# A nanobody against a Streptomyces STAS domain-containing protein

Target, a STAS domain-containing protein from Streptomyces: MENPTNAGTDQVLETNEPRFCVVPRTDRGISILRLSGDLDLTTVPLLMEAVNAAVHAEGRQRIVFDCTGLAFCDSSGLNFFLQLHKDADRTDGFVLAHVGTSFQGLLDLTGADQALTVTPDVDAALARLGPETI

Starting nanobody, numbered sequentially along the chain: QVQLQESGGGLVQAGGSLRLSCAASGTINSKDVMGWYRQAPGKEREFVAAITRDGSTLYADSVKGRFTISRDNAKNTVYLQMNSLKPEDTAVYYCAVSKILNTIFDFEYYWGQGTQVTVSS

A model of the two together, with the target as the first chain:
Amino acid sequence: MENPTNAGTDQVLETNEPRFCVVPRTDRGISILRLSGDLDLTTVPLLMEAVNAAVHAEGRQRIVFDCTGLAFCDSSGLNFFLQLHKDADRTDGFVLAHVGTSFQGLLDLTGADQALTVTPDVDAALARLGPETI
Amino acid sequence: QVQLQESGGGLVQAGGSLRLSCAASGTINSKDVMGWYRQAPGKEREFVAAITRDGSTLYADSVKGRFTISRDNAKNTVYLQMNSLKPEDTAVYYCAVSKILNTIFDFEYYWGQGTQVTVSS
Repeated sequence: MENPTNAGTDQVLETNEPRFCVVPRTDRGISILRLSGDLDLTTVPLLMEAVNAAVHAEGRQRIVFDCTGLAFCDSSGLNFFLQLHKDADRTDGFVLAHVGTSFQGLLDLTGADQALTVTPDVDAALARLGPETI
Repeated sequence: QVQLQESGGGLVQAGGSLRLSCAASGTINSKDVMGWYRQAPGKEREFVAAITRDGSTLYADSVKGRFTISRDNAKNTVYLQMNSLKPEDTAVYYCAVSKILNTIFDFEYYWGQGTQVTVSS
């Protein structure tokens, strides 16, 4: 592994344009997970880790998935959200915010928009999830 | 079956740095996530950072900007560079591999033995 053009740098992708990134924050007691990049079979596991971390930190947790930076989501990514919806004990509810045209098209085609709640932005998602005085 | 060995823990002054390493033996698939958790005395184990094989990363809010996770896929080794350490970072740090089973919310976790990090003020 002494080829300077390929050695080591091909194996360490942490600092270059990652294919998928999740940036967590909390607002008014709700976890907001900002998604960037591609959500597919190989990147879904990182999103699962992010959800698990949010729930463990707070016990029961309401979640906004901020899709502003989500460039791509395939059937594996959609299946993640559908399974999360079906698992009623995992969260206190969640909303998809700022869904791009491609992902919206997938939601419409599959009918998943009948199960999943979508809002135009994070503020609307927060309003949808937490009207109560927490 | 995956076995994990951490190293690099120790005693350090506040503001200092440490680098943890975790070598995995066994098979690490493209869907497996490697990461770090920590447990301070009297507290629940908490998430610190995770990285996928393709370099996608996740950080707990409390460590973002101070800690950097990386991995060497050829060696099945994950690293945690910890800078600007604070006394509240004092904990046992555990390396973990999470494997997804058939359902997307069933994680099988494999844990290392842990390495102590102590940050003195």

Every structure and every effect on binding described here comes from computation, not experiment.

## F107L

What happens when the binder's F107, in CDR3, becomes leucine?

Predicted affinity is essentially unchanged, so the starting design remains the incumbent, the best so far. Leucine rests against target M48 as phenylalanine does, although binder I100 loses touch with M48. This contact apparently needs no aromatic ring.

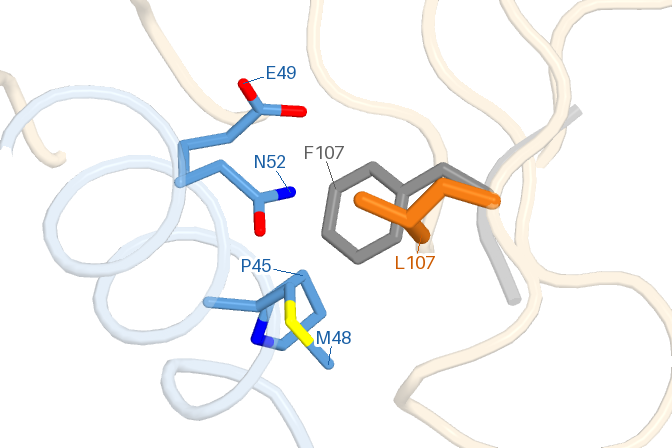
F107L near target M48, with the old side chain in gray, the new one in orange and target residues in blue. Throughout, dashed lines are the polar contacts of just the one model drawn; the text goes by what most predictions agree on, which may be fewer bonds.

## A50L

How does the binder fare with leucine in place of A50 in CDR2?

The mutant scores below the incumbent and is set aside. Alanine only grazes target L46, and there may be little room for more. The mutant cannot be placed reliably on the target, so crowding remains a guess.

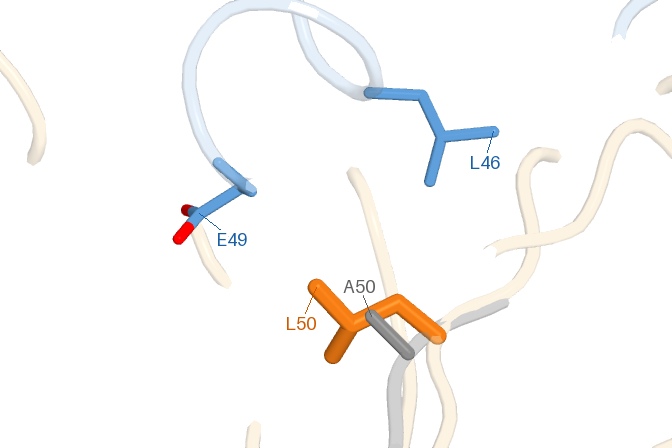
A50L with target L46 and E49.

## S56D

What does a negative charge do at binder position 56, in CDR2?

The modelled interaction holds steady, and serine stays. Serine lies against target F20 and hydrogen-bonds to its backbone, while aspartate bonds to the backbones of both R19 and F20. Elsewhere, binder S70 and I104 lose contact with target E14 and Q83, respectively. The extra bond brings no net benefit.

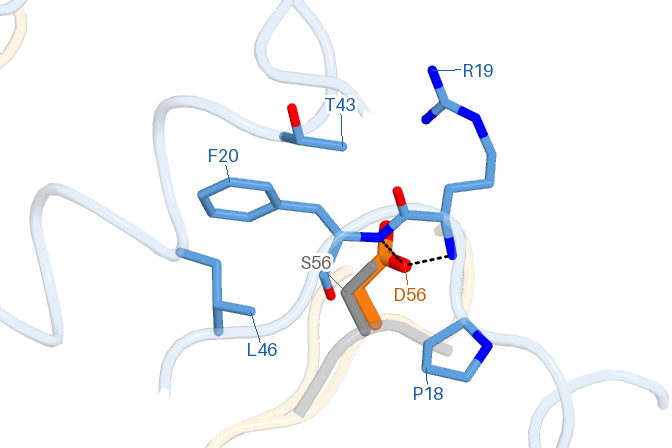
S56D with target R19 and F20.

## L58V

What follows from shortening the binder's L58, in CDR2, to valine?

Predicted affinity falls, and the change is dropped. Leucine nestles among target V22 and P24 on a strand and L46, E49 and A50 on a helix. Valine is also hydrophobic but may be too short to span them, though its complex is too uncertain to show this.

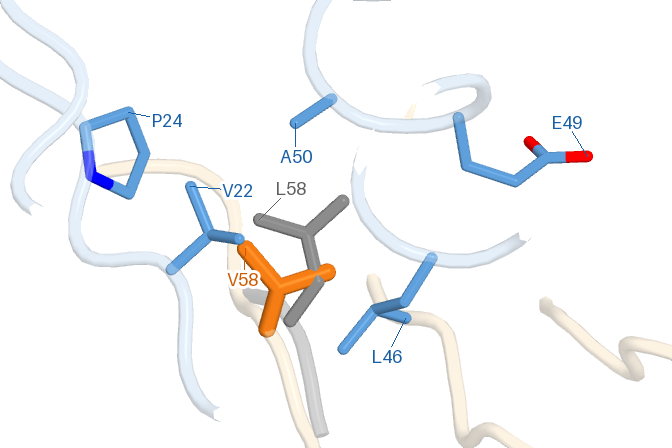
L58V laid onto the earlier design's pose, with target V22, P24, L46, E49 and A50.

## F107Y

What is the effect of adding a hydroxyl to the binder's F107?

The modelled interaction gets stronger, and this mutant becomes the incumbent. Tyrosine keeps the contact with target M48, leans on N52, and hydrogen-bonds to N52 and R90. A ring with a polar tip plausibly suits this mixed surface, even though binder S70, I100 and I104 each give up a contact.

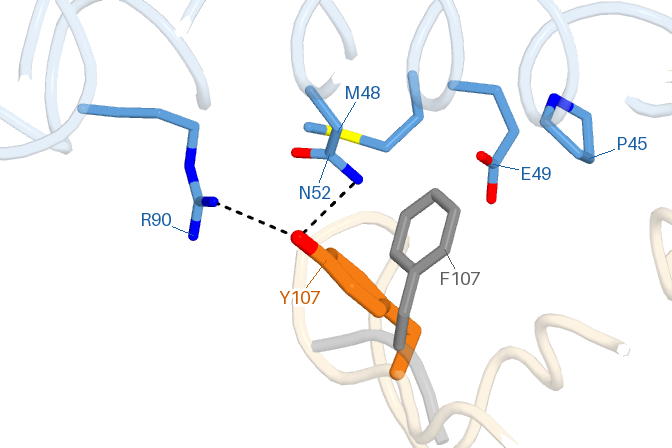
F107Y with target M48, N52 and R90.

## Y107I

And if the binder's new Y107 becomes isoleucine?

The mutant scores about level with the incumbent, which keeps tyrosine. Isoleucine retains only the packing against target M48. Losing the bonds to N52 and R90 costs little, so they cannot simply be credited with tyrosine's gain. The contacts do not explain why isoleucine matches tyrosine when leucine only matches phenylalanine.

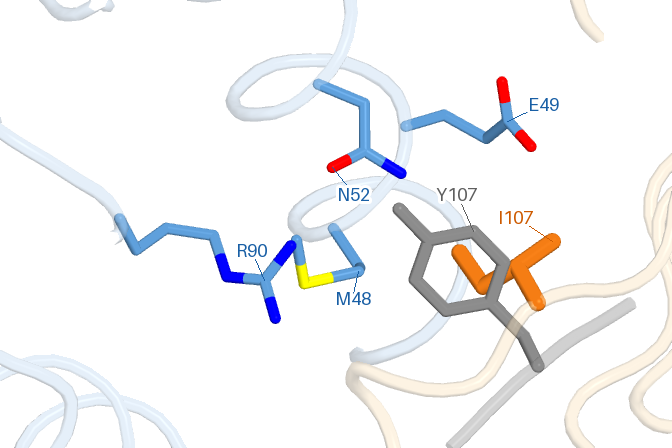
Y107I with target M48, N52 and R90.

## S56L

How does leucine compare with serine at binder position 56?

This mutant is predicted to bind more tightly and takes over as the incumbent, carrying S56L/F107Y. The binder shifts, and position 56 trades the target's F20 loop for helix residues T43 and L46. The salt bridge from binder D54 to target R19 disappears. Burying nonpolar surface may outweigh those exposed polar bonds, though the movement makes the cause hard to isolate.

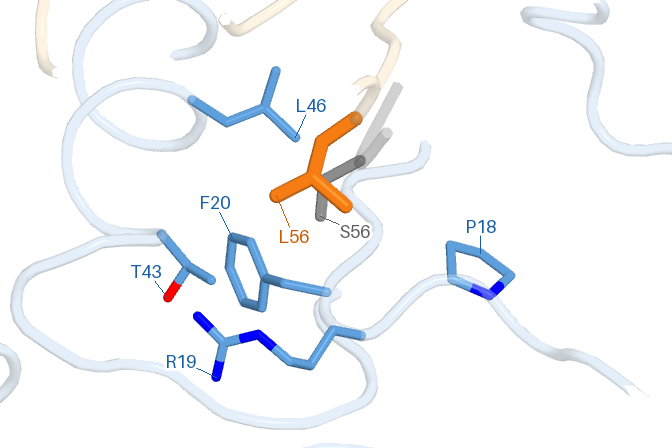
S56L with target R19, F20, T43 and L46.

## V33L

What comes of lengthening the binder's V33, in CDR1, to leucine?

The modelled interaction gets weaker, so valine stays. Leucine adds target L46 to valine's partners, P45 and E49, but the binder moves. The D54 salt bridge returns and framework R45 and F47 gain contacts, while binder L56 leaves target T43 and L46 and binder L58 leaves target P24. The added bulk seems to displace more useful packing.

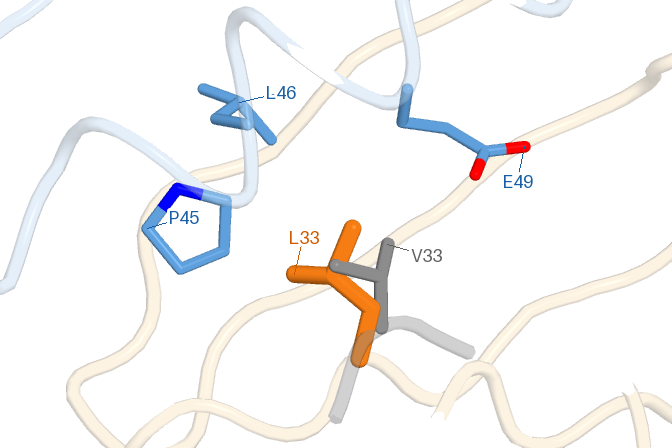
V33L with target P45, L46 and E49.

## K31I

What if isoleucine replaces the binder's K31 in CDR1?

Predicted affinity falls, and the incumbent stands. Lysine now just brushes target P45, and isoleucine finds no consistent partner. Binder Y107 also stops packing against target N52. These small differences do not clearly account for the decline.

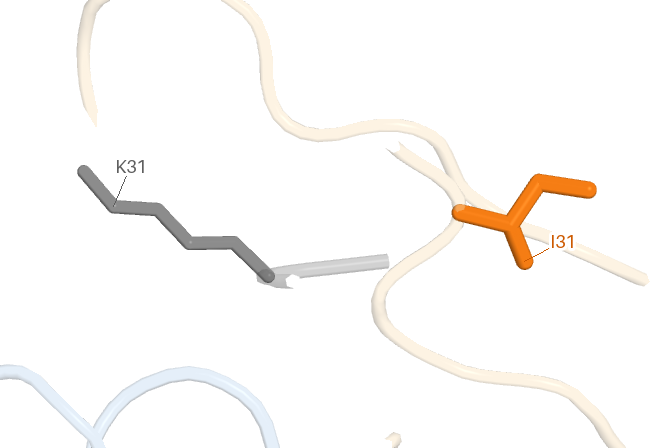
K31I, with the old binder laid onto the new pose and no target residue close enough to draw.

## L58N

How does asparagine perform in place of the binder's L58?

It scores far below the incumbent and is discarded. No dependable binding arrangement emerges. Asparagine is near leucine in size, but its amide is probably a poor match for the nonpolar side chains of target V22, P24, L46 and A50.

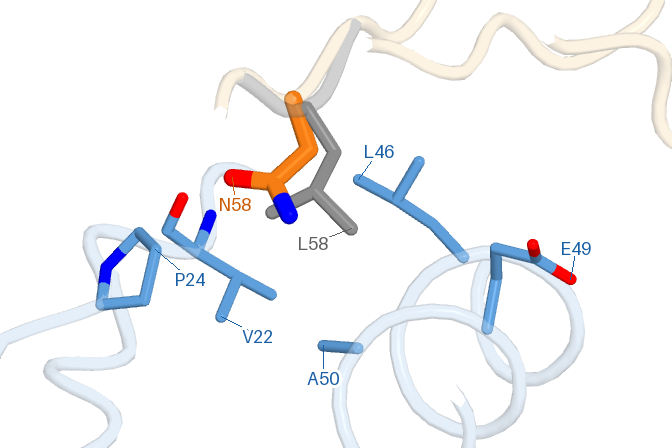
L58N laid onto the earlier design's pose, with target V22, P24, L46, E49 and A50.

## S98M

What happens when the binder's S98, in CDR3, grows into methionine?

Predicted affinity rises sharply, and the incumbent becomes S56L/S98M/F107Y. Serine, which hydrogen-bonds to target E49 in the starting design, hardly reaches it by this stage. Methionine lies against both M48 and E49, its flexible nonpolar chain probably filling space that serine leaves empty. Binder F47 also settles onto target E49, while binder L56 loses target L46.

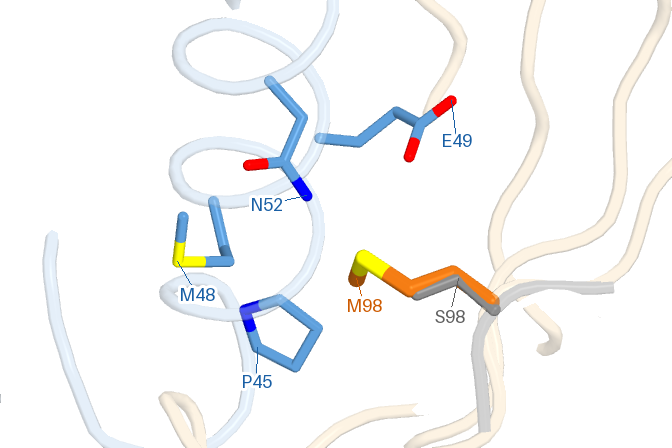
S98M with target M48 and E49.

## F105W

What does the larger ring of tryptophan do at binder position 105, in CDR3?

The modelled interaction is about as strong as before, and phenylalanine is retained. Both rings sit against target M48, F80, Q83 and L84. Tryptophan loses R90, while binder M98 picks up target P45. This largely hydrophobic patch seems to accept either aromatic without rewarding size.

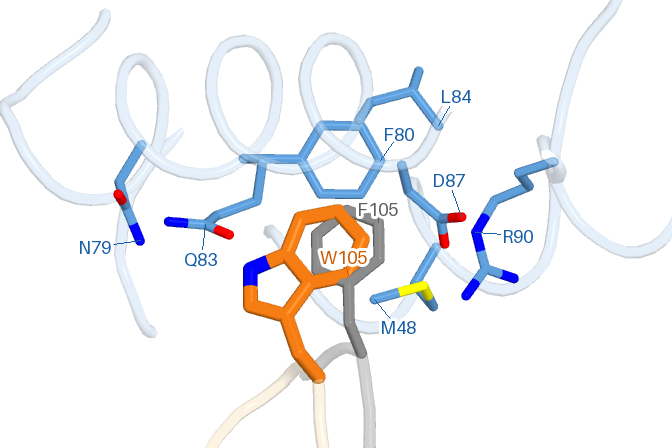
F105W with target M48, F80, Q83, L84 and R90.

## K31W

How does the binder respond to tryptophan at position 31?

It is predicted to bind much more weakly, so lysine stays. Like isoleucine, tryptophan makes no lasting contact with the target. Binder Y37, L56 and I100 gain contacts, while L58, M98 and Y107 lose their packing on target L46, E49 and N52, respectively. The harm may be indirect, but its cause is unclear.

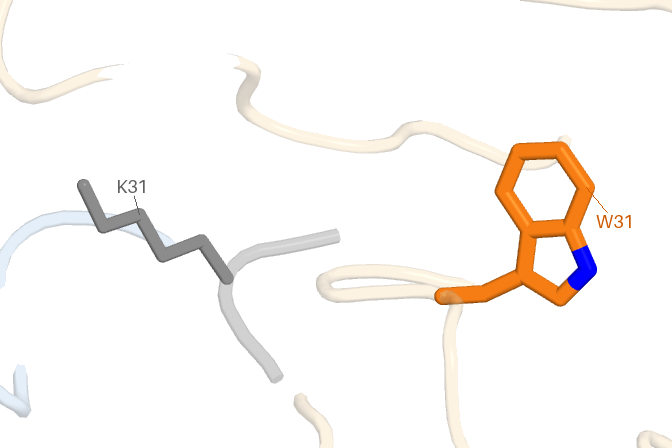
K31W, with the old binder laid onto the new pose and no target residue near enough to show.

## T57F

What is the result of exchanging the binder's T57, in CDR2, for phenylalanine?

Predicted affinity hardly moves, and the change is not kept. Threonine skims target L46, and phenylalanine only skims P18 and L46. The ring presumably buries too little surface to matter.

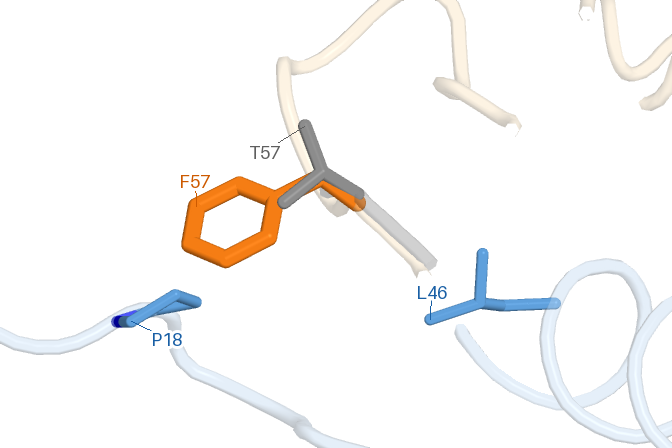
T57F with target P18 and L46.

## L58E

What happens with glutamate at binder position 58?

The modelled interaction gets much weaker, and leucine remains. As with valine and asparagine, the binder's placement is uncertain. In the incumbent's arrangement, glutamate would bury a charge among nonpolar side chains and beside the target's own acidic E49, both likely to be costly.

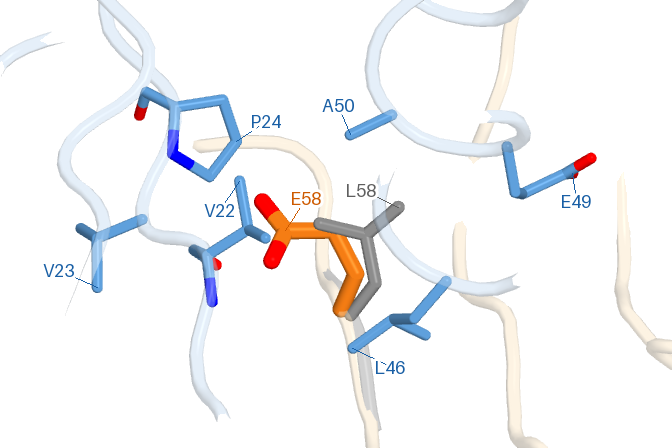
L58E laid onto the earlier design's pose, with target V22, P24, L46, E49 and A50.

## Y109L

How does leucine serve in place of the binder's Y109, in CDR3?

Predicted affinity falls steeply, leaving the incumbent in place. Tyrosine hydrogen-bonds to target E49 and N52, which leucine's side chain cannot do. The binder shifts and leucine ends up against target T42. Binder F47 and A50 come off target E49, and binder L58 comes off P24. A polar group here may help hold the binder in position.

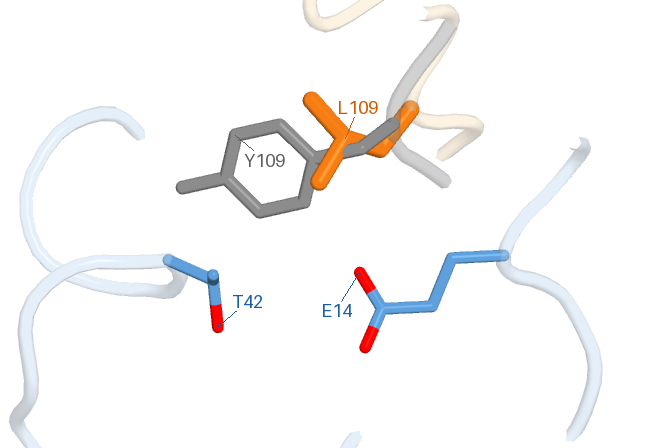
Y109L, with the old binder laid onto the new pose and target E14 and T42 drawn.

## Y109R

And with arginine at binder position 109?

The mutant scores on a par with the incumbent, and tyrosine is kept. Arginine replaces tyrosine's hydrogen bonds with a salt bridge to target E49. Binder Y37 and A50 lose their contacts with E49, while binder M98 gains target P45. Taken with leucine, this suggests that a polar link to E49 matters more than the ring.

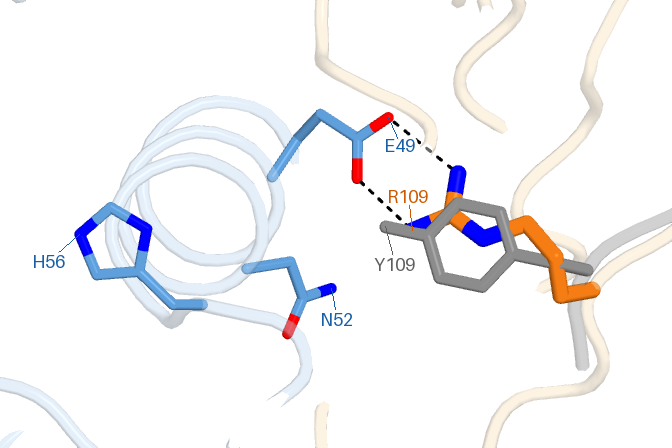
Y109R with target E49, N52 and H56.

## The best design and what the target favors

The best design carries S56L/S98M/F107Y and scores far above the start, with a confidently predicted interface: QVQLQESGGGLVQAGGSLRLSCAASGTINSKDVMGWYRQAPGKEREFVAAITRDGLTLYADSVKGRFTISRDNAKNTVYLQMNSLKPEDTAVYYCAVMKILNTIFDYEYYWGQGTQVTVSS

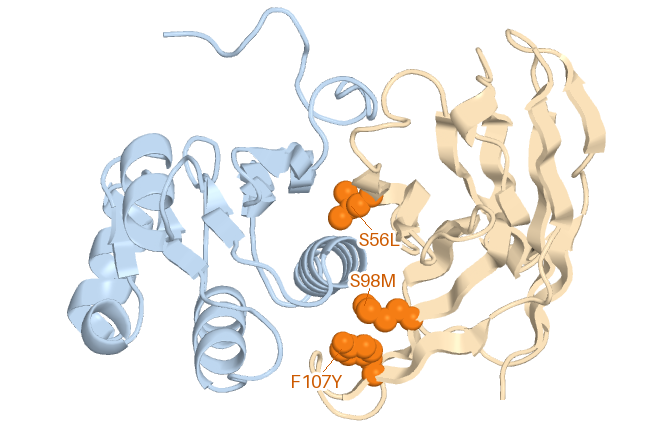
The final complex, with the target in pale blue, the binder in pale orange and side chains that differ from the start as orange spheres.

The predictions favor a binder that covers the target helix running through T43 to A53 with well-fitted nonpolar side chains. Leucine at binder position 58 bridges that helix and the neighboring strand, and every replacement tried scores lower. Leucine at 56 meets target T43, and methionine at 98 covers M48 and E49. Either phenylalanine or tryptophan at 105 suits the patch around target F80 and L84. Position 107 packs against M48, with tyrosine preferred to phenylalanine and isoleucine about as good as tyrosine.

Target E49 is the polar hub, accepting hydrogen bonds from binder Y37 and Y109. At 109, the predictions favor a long side chain that can bond to it, either tyrosine or arginine.

They disfavor shorter, polar or acidic residues at binder position 58, and leucine at 33, 50 or 109. They also disfavor hydrophobic replacements for K31, despite its scant contact with the target. Extra bulk at 57 and extra backbone bonding from 56 bring no predicted gain.